Biochemist: The target is a bacterial rhodanese-like domain-containing protein, possibly just one domain of it, and the partner is a helical minibinder of 79 residues.

Target sequence: MNFVKNLTLSQVNSMIETLIQEMNLDQVYQAFQTPPENTVFLDIRRPEEWAEGVIPGAETIRLNNLNQVLEKLDKSKTYIVICRSGFRSEIACQEMAEAGFKNLFNFADGMLAWYEKGYPTAQVNT

Starting binder: DELLRRFKGMSEEEQKQFMRELAEVFTLGQIEEVLALLRSRHEFFRQAGDKRNSDMLKMMITVLEEGYAAKKIRVAAAQ

Co-folded model of the target and the binder:
Amino acid sequence: MNFVKNLTLSQVNSMIETLIQEMNLDQVYQAFQTPPENTVFLDIRRPEEWAEGVIPGAETIRLNNLNQVLEKLDKSKTYIVICRSGFRSEIACQEMAEAGFKNLFNFADGMLAWYEKGYPTAQVNT
Amino acid sequence: DELLRRFKGMSEEEQKQFMRELAEVFTLGQIEEVLALLRSRHEFFRQAGDKRNSDMLKMMITVLEEGYAAKKIRVAAAQ
């Protein structure tokens, strides 16, 4: 494969980071039941959306505030990023990746799917 | 983005060959960085019980580790 000789480390790492960047409902529920080490569920929806319930144990940081707090987040952890339908959380993953976060997954089915399935939720104490 | 589409379009044998060629092109230190990333993602999916993704990442790790070991011997012999 002639193009391999021109690849940079950054290009290869970016490819690996995005190769399996999406998790569906079943994958996220599996991780919820048996949380991998150093894994954070991060809900980036608006506060009024959190009132409908969040995945239990999730950290909550609305998307509009995310950039302002990135330096306070532990970049060595794995983040499963959550929004309503996967679109805003994909944007959040891109912002976090640009800031040096390496272990990011987008919950592609979003909280819509979580609610529809009837999976557990918790109330935010903010 | 273009690399991701190319890689996803490869057969498993082509993906293995891609990983072997990376080992030929990259320095020992660069290979170590790629392995660290792959191992972290593999461990995540192993712990989560995701066999399909875990197996794919394990294949990538195994092939790259083989190339790393061979290169390490060649580099040591050249000194």
């Amino acid at each position: 494969m002639n193009f391999v000789k021109n690849l940079t480390l950054s290009q290869v790492n970016s490819m690996i980071e995005t190769l399996i960047q999406e998790m569906n409902l079943d994958q996220v529920y599996q991780a919820f039941q048996t949380p991998p080490e150093n894994t954070v569920f991060l809900d980036i929806r608006r506060p009024e959306e959190w009132a409908e319930g969040v995945i239990p144990g999730a950290e909550t940081i609305r998307l509009n505030n995310l950039n302002q707090v990135l330096e306070k987040l532990d970049k060595s952890k794995t983040y499963i990023v959550i929004c309503r339908s996967g679109f805003r959380s994909e944007i959040a993953c891109q912002e976090m990746a640009e800031a040096g976060f390496k272990n990011l997954f987008n919950f592609a089915d979003g909280m819509l799917a979580w609610y529809e399935k009837g999976y557990p939720t918790a109330q935010v104490n903010t | 983005d273009e690399l991701l589409r190319r890689f996803k379009g490869m057969s498993e044998e082509e993906q293995k060959q891609f990983m072997r060629e990376l080992a030929e092109v990259f320095t020992l230190g660069q290979i170590e960085e790629v392995l660290a990333l792959l191992r972290s993602r593999h461990e995540f999916f192993r712990q989560a019980g995701d066999k399909r993704n875990s197996d794919m990442l394990k294949m990538m790790i195994t092939v790259l580790e083989e190339g790393y070991a061979a290169k390490k011997i060649r580099v040591a012999a050249a000194q």

Where is the site?

Structural biologist: Mainly along the target's helical N-terminal stretch, from Met1 to Ile20, extending to a patch around Pro36 and Phe105. Every structure and effect here is computed, with no laboratory measurement behind it. Each round changes the binder and is compared with the parent sequence, the best design so far.

Biochemist: Round one is Phe45Asn with Gln47Met. Phe45 rests on target Ile20 and Phe105, while Gln47 touches Pro36 and hydrogen-bonds to the Glu37 backbone. What happens to predicted binding?

Structural biologist: It weakens. Asn45 meets only target Gln21, and Met47 finds no lasting partner. Losing a ring from a nonpolar patch could be costly, as could losing the hydrogen bond.

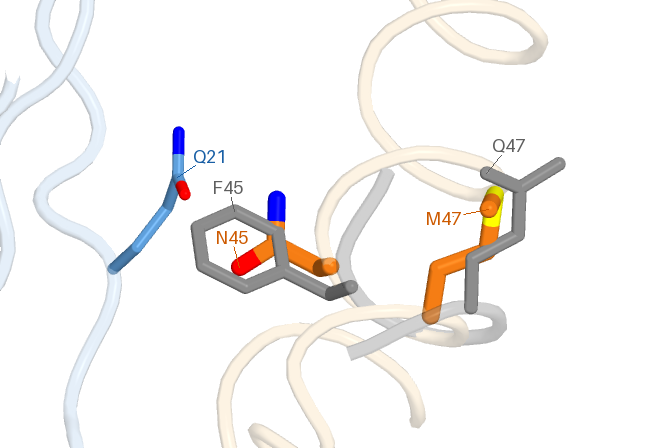
Phe45Asn and Gln47Met near target Gln21, with the old binder overlaid on the new pose, old side chains gray, new ones orange and target residues blue. Here and below, any dashes link polar atoms that lie close in one sampled model; the text goes by what most predictions agree on, which may be fewer bonds.

Biochemist: Next, Leu4Lys and Glu21Phe. Leu4 lies against target Met15, Thr18 and Leu19. Glu21 touches Met1 and Val4, hydrogen-bonding to the Met1 backbone. The prediction?

Structural biologist: Decline. Lys4 loses target Met15, and Phe21 adds Lys5 but cannot make the hydrogen bond. A charge probably suits position 4's oily surroundings poorly.

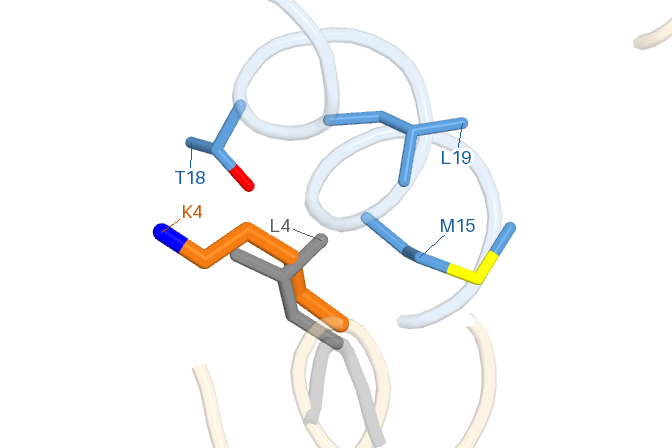
Leu4Lys beside target Met15, Thr18 and Leu19.

Biochemist: Now Glu21Tyr, at that same bond to target Met1, and Val34Ala, where the valine contacts target Val12. Weaker or stronger in the model?

Structural biologist: Weaker. Tyr21 keeps only target Val4, Ala34 falls out of steady contact, and the pose shifts. Alanine may be too short to support the third helix there.

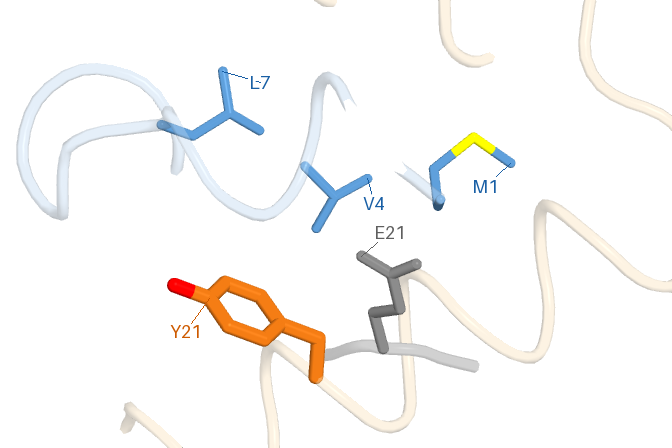
Glu21Tyr with target Met1, Val4 and Leu7.

Biochemist: Take Lys8Phe, Gln47Trp and Leu57Tyr. Lys8 touches target Leu19, Gln47 bonds to the Glu37 backbone, and Leu57 touches Ile20. Is predicted binding better, or not?

Structural biologist: Not. It's far worse. Phe8 stays on target Leu19, Trp47 has no stable contact, and Tyr57 trades Ile20 for a hydrogen bond to the Ile16 backbone. The added rings apparently offer little to replace what is lost.

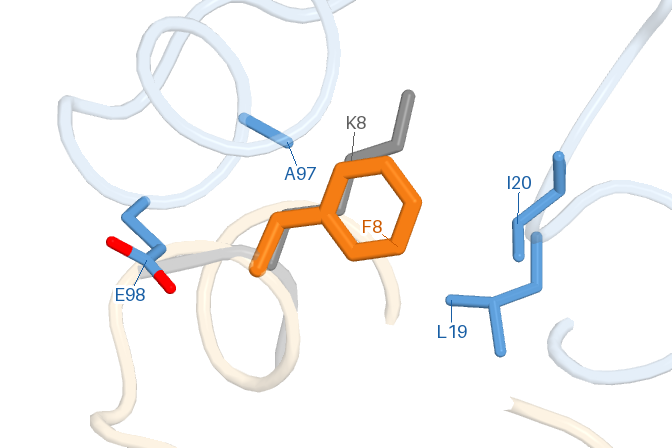
Lys8Phe near target Leu19 and Ile20, with the old binder overlaid on the new pose.

Biochemist: Then Leu3Gln and Leu22Ile. Leu3 covers target Leu7, Val12 and Met15, and Leu22 also meets Val12. Should I worry about binding?

Structural biologist: Yes, it's predicted to worsen. Gln3 lets go of target Val12, although Ile22 keeps it and adds Val4. Binder Glu21 moves its bonding to the target's Phe3 and Val4 backbone. A polar amide may be a poor cover for this hydrophobic surface.

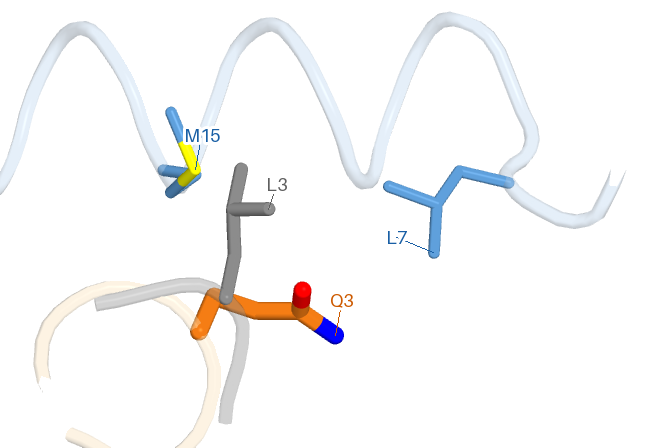
Leu3Gln beside target Leu7 and Met15, with the old binder overlaid on the new pose.

Biochemist: What consequence is expected from Glu33Asp and Arg41Met? Glu33 touches target Leu9. Arg41 lies along Glu17 and Phe105 and hydrogen-bonds to the backbones of Glu17 and Lys102.

Structural biologist: Predicted binding becomes weaker. Asp33 retains target Leu9, while Met41 lies against Ile16, Glu17 and Ile20. Methionine cannot reproduce arginine's bonds to the backbone, which is the likelier cost.

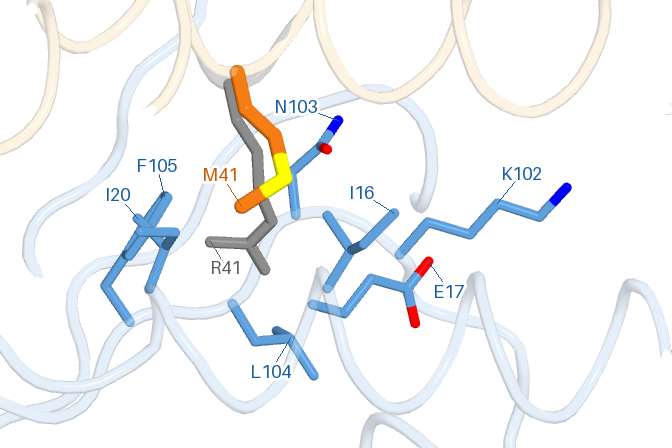
Arg41Met among target Ile16, Glu17, Ile20, Lys102 and Phe105.

Biochemist: Next come Glu14Gln and Glu21Asn. Glu14 only grazes target Met1, whose backbone Glu21 bonds to. A verdict on the modelled effect?

Structural biologist: Decline. Gln14 has no consistent partner, and Asn21 touches target Met1 and Val4 without the bond. Asparagine may be too short, and both changes remove negative charge near the target's amino terminus.

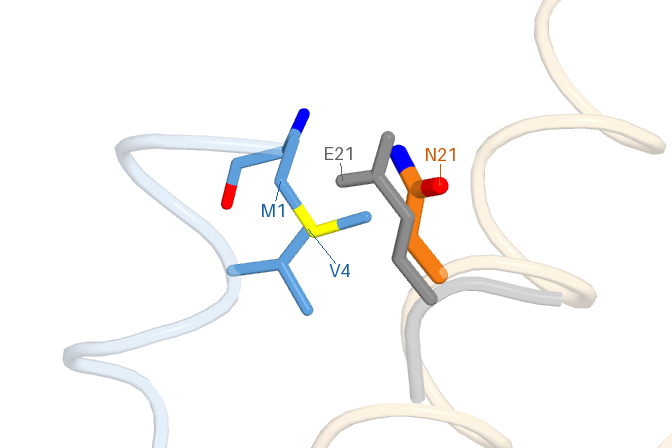
Glu21Asn beside target Met1 and Val4.

Biochemist: Now Phe18Tyr and Gln30Val. Phe18 nestles among target Met1, Phe3, Val4 and Leu7, and Gln30 reaches Leu9. Is the prediction weaker or stronger?

Structural biologist: Weaker. The pose shifts, Tyr18 exchanges target Met1 and Leu7 for Met15, and Val30 loses Leu9. Binder Glu21 also leaves Met1. The added hydroxyl may fit this nonpolar cluster badly.

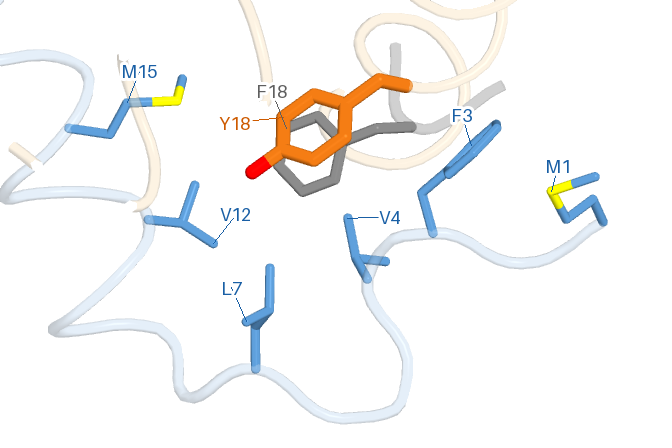
Phe18Tyr among target Met1, Phe3, Val4, Leu7 and Met15.

Biochemist: Consider Leu22Phe and Leu38Phe. These leucines contact target Val12 and Ile16, respectively. Is computed binding better, or not?

Structural biologist: Not. It's worse. Phe22 adds target Ile16 and Phe38 adds Ile20, but binder Phe18 loses Leu7 and Glu21 loses its Met1 bond. Two rings converging on Ile16 may crowd the interface.

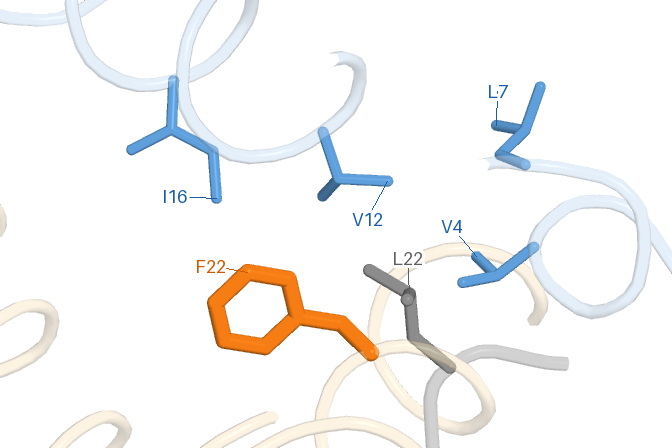
Leu22Phe with target Val4, Leu7, Val12 and Ile16.

Biochemist: Next, Phe7Tyr, Phe18Tyr and Ser40Gln. Phe7 lies on target Met15 and Leu19, Phe18 sits in the cluster around Phe3, and Ser40 skims Asn103. Is there cause to worry?

Structural biologist: Yes, binding is expected to worsen. Gln40 hydrogen-bonds to target Asn103, but Tyr7 loses Leu19. Tyr18 again gains Met15 and loses Met1, and binder Glu21 again leaves Met1. That repetition suggests tyrosine at 18 disturbs this end of the site.

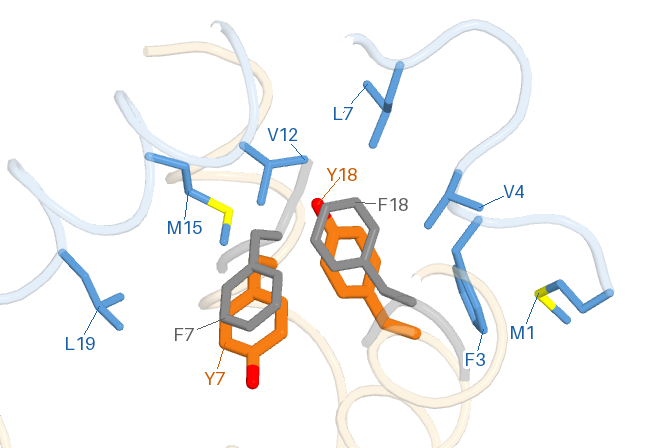
Phe18Tyr and Phe7Tyr with target Met1, Phe3, Met15 and Leu19.

Biochemist: Now Leu22Phe with Met60Leu. Leu22 touches target Val12, and Met60, in the fourth helix, touches target Leu19. What happens to predicted binding?

Structural biologist: It becomes stronger, so both changes enter the parent sequence. Phe22 spans target Leu9 and Val12, while Leu60 only brushes Leu19. Binder Phe26 moves from Val12 to Leu7, and Glu21 loses its Met1 bond, so that bond seems dispensable. The ring may fit better without Phe38 nearby, though Leu60 could equally be responsible.

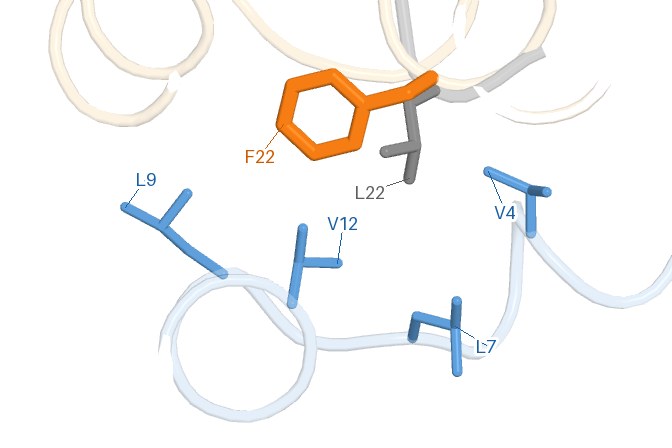
Leu22Phe with target Val4, Leu7, Leu9 and Val12.

Biochemist: On that parent, take Leu4Met, Met10Trp and Ala48Leu. Leu4 contacts target Met15, Thr18 and Leu19. Met10 contacts Met1 and Phe3, and Ala48 hardly reaches Gln30, Thr34 and Pro36. The predicted effect?

Structural biologist: Improvement, and all three carry forward. Met4 keeps the same partners, Trp10 holds only target Phe3, and Leu48 settles against Gln30, Ala31 and Pro36. Leucine plausibly fills space that alanine leaves empty, but this round alone cannot assign credit.

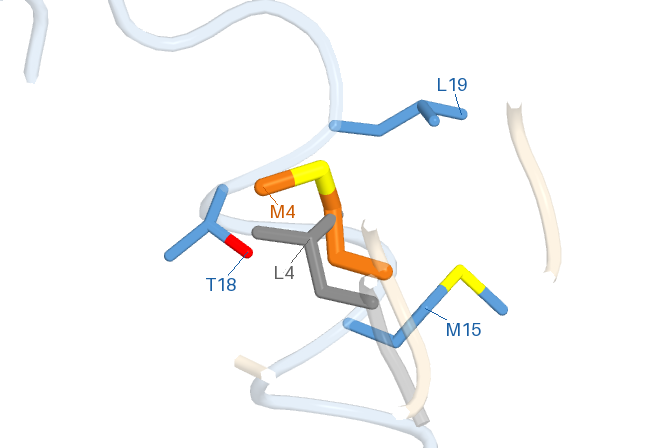
Leu4Met beside target Met15, Thr18 and Leu19.

Biochemist: Then Glu14His, Leu48Met and Asn53Gln. Glu14 now touches target Phe3, Leu48 occupies that spot by Pro36, and Asn53 touches Ile20. Weaker or stronger, by prediction?

Structural biologist: Far weaker. His14 keeps target Phe3. Met48 adds Met23 and Gln27, and its backbone bonds to Gln30, but Gln53 abandons Ile20. Binder Phe22 loses target Leu9, and Glu33 and Leu37 lose Asn13. Gains at the edge may come at the centre's expense.

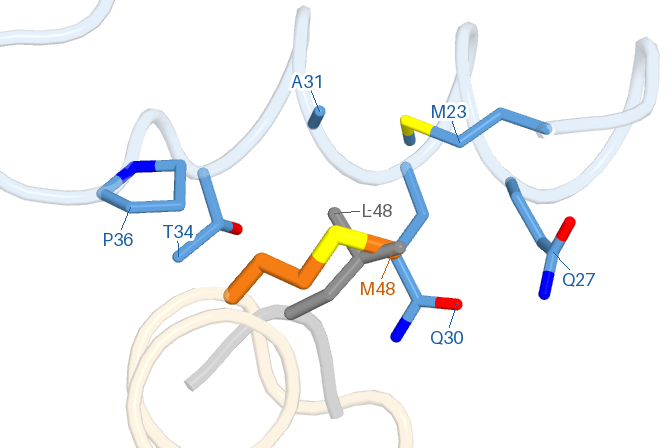
Leu48Met among target Met23, Gln27, Gln30, Ala31 and Pro36.

Biochemist: Next are Phe7Tyr, Glu33Ser and Ser40Leu. Phe7 covers target Met15 and Leu19. In this parent, Glu33 hydrogen-bonds to target Asn13 and Ser40 to Asn103. Is modelled binding better, or not?

Structural biologist: Not. It's much worse. Tyr7 keeps both partners this time, but Ser33 loses steady contact and Leu40 merely grazes target Asn103. Binder Phe22 also comes off Leu9. Removing the bonds to those asparagines is a plausible cause.

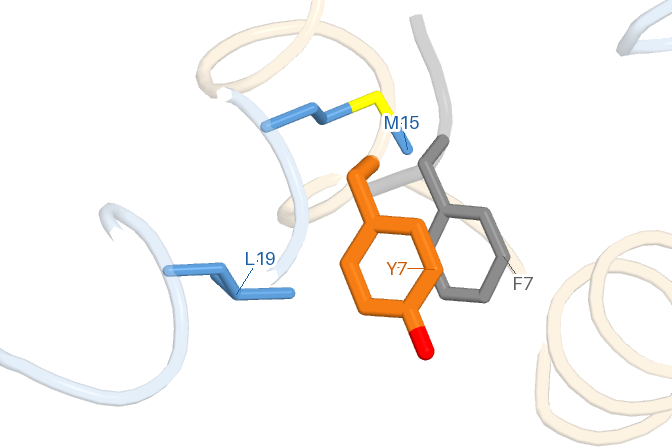
Phe7Tyr beside target Met15 and Leu19.

Biochemist: Now Glu24Gln and Phe44Ile. Glu24 has no regular partner, while Phe44 sits among target Met23, Pro36, Thr78 and Phe105. Should I worry?

Structural biologist: Yes, the prediction is weaker binding. Gln24 stays uninvolved. Ile44 keeps target Thr78 and Phe105 and adds Asn103, but loses Met23 and Pro36. Spanning this pocket probably takes a broad ring.

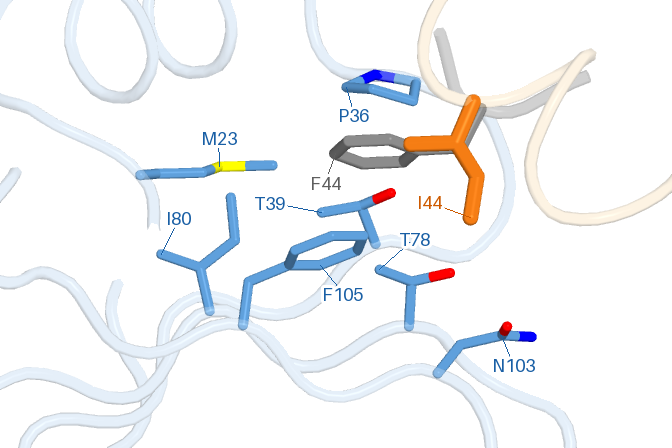
Phe44Ile among target Met23, Pro36, Thr78, Asn103 and Phe105.

Biochemist: Met4Leu and Trp10Met restore the starting residues. Met4 contacts target Met15, Thr18 and Leu19, and Trp10 contacts Phe3. What is the expected consequence?

Structural biologist: Predicted binding becomes stronger, and both are kept. Each position retains its partners. Binder Arg6 regains target Phe3 and Val25 regains Lys5, while Glu14 and Gln17 leave Phe3. The contacts don't clearly explain the gain. However, this design differs from the round eleven parent only by Ala48Leu, which isolates that change as a predicted benefit.

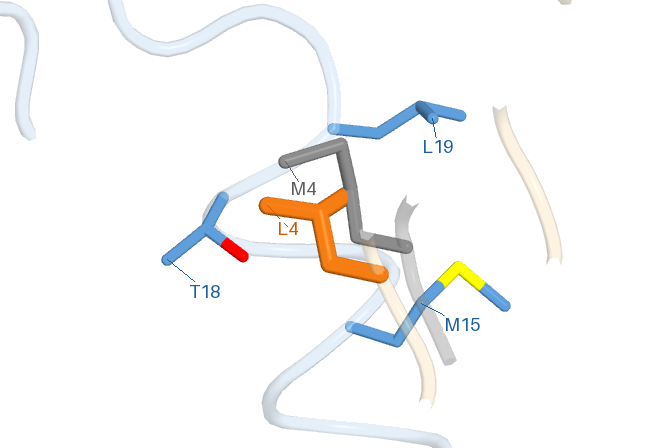
Met4Leu beside target Met15, Thr18 and Leu19.

Biochemist: Which design is best overall?

Structural biologist: That last one, carrying Leu22Phe, Ala48Leu and Met60Leu. It is predicted to bind far better than the start, with a confidently modelled interface.

Final binder: DELLRRFKGMSEEEQKQFMREFAEVFTLGQIEEVLALLRSRHEFFRQLGDKRNSDMLKMLITVLEEGYAAKKIRVAAAQ

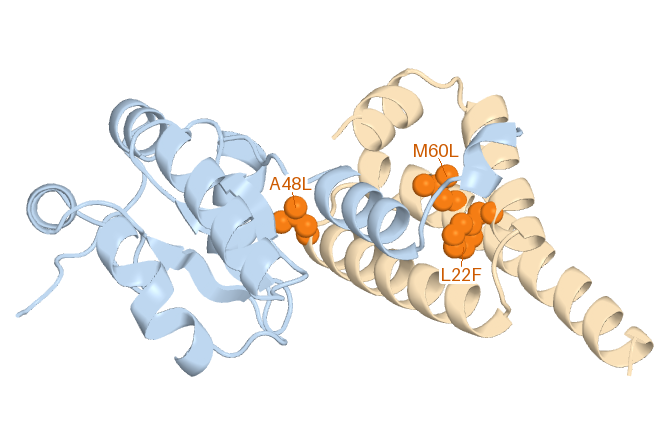
The final complex, with the target pale blue, the binder pale orange and side chains that differ from the start as orange spheres.

Biochemist: So what does this target want from a binder?

Structural biologist: The predictions favor nonpolar cover along its N-terminal stretch. Binder Leu3, Leu4 and Phe7 shield target Met15, Phe18 sits by Phe3 and Val4, and Phe22 and Phe26 meet Leu9. Leu37, Leu38 and Leu57 cover target Ile16 and Ile20, with Leu at 60 accompanying Phe22. Farther along, the predictions favor binder Phe44 and Phe45 against target Phe105, and Leu48 beside Ala31 and Pro36.

They also favor keeping the binder's hydrogen-bonding residues: Glu21, Arg41 and Gln47 for the target backbone, Glu33 for Asn13 and Ser40 for Asn103. They argue against polar groups at binder positions 3, 4, 7, 18 and 45, smaller side chains at 34 and 44, and new rings at 8, 21, 38, 47 and 57. Those warnings come from combined changes, so each is tentative on its own.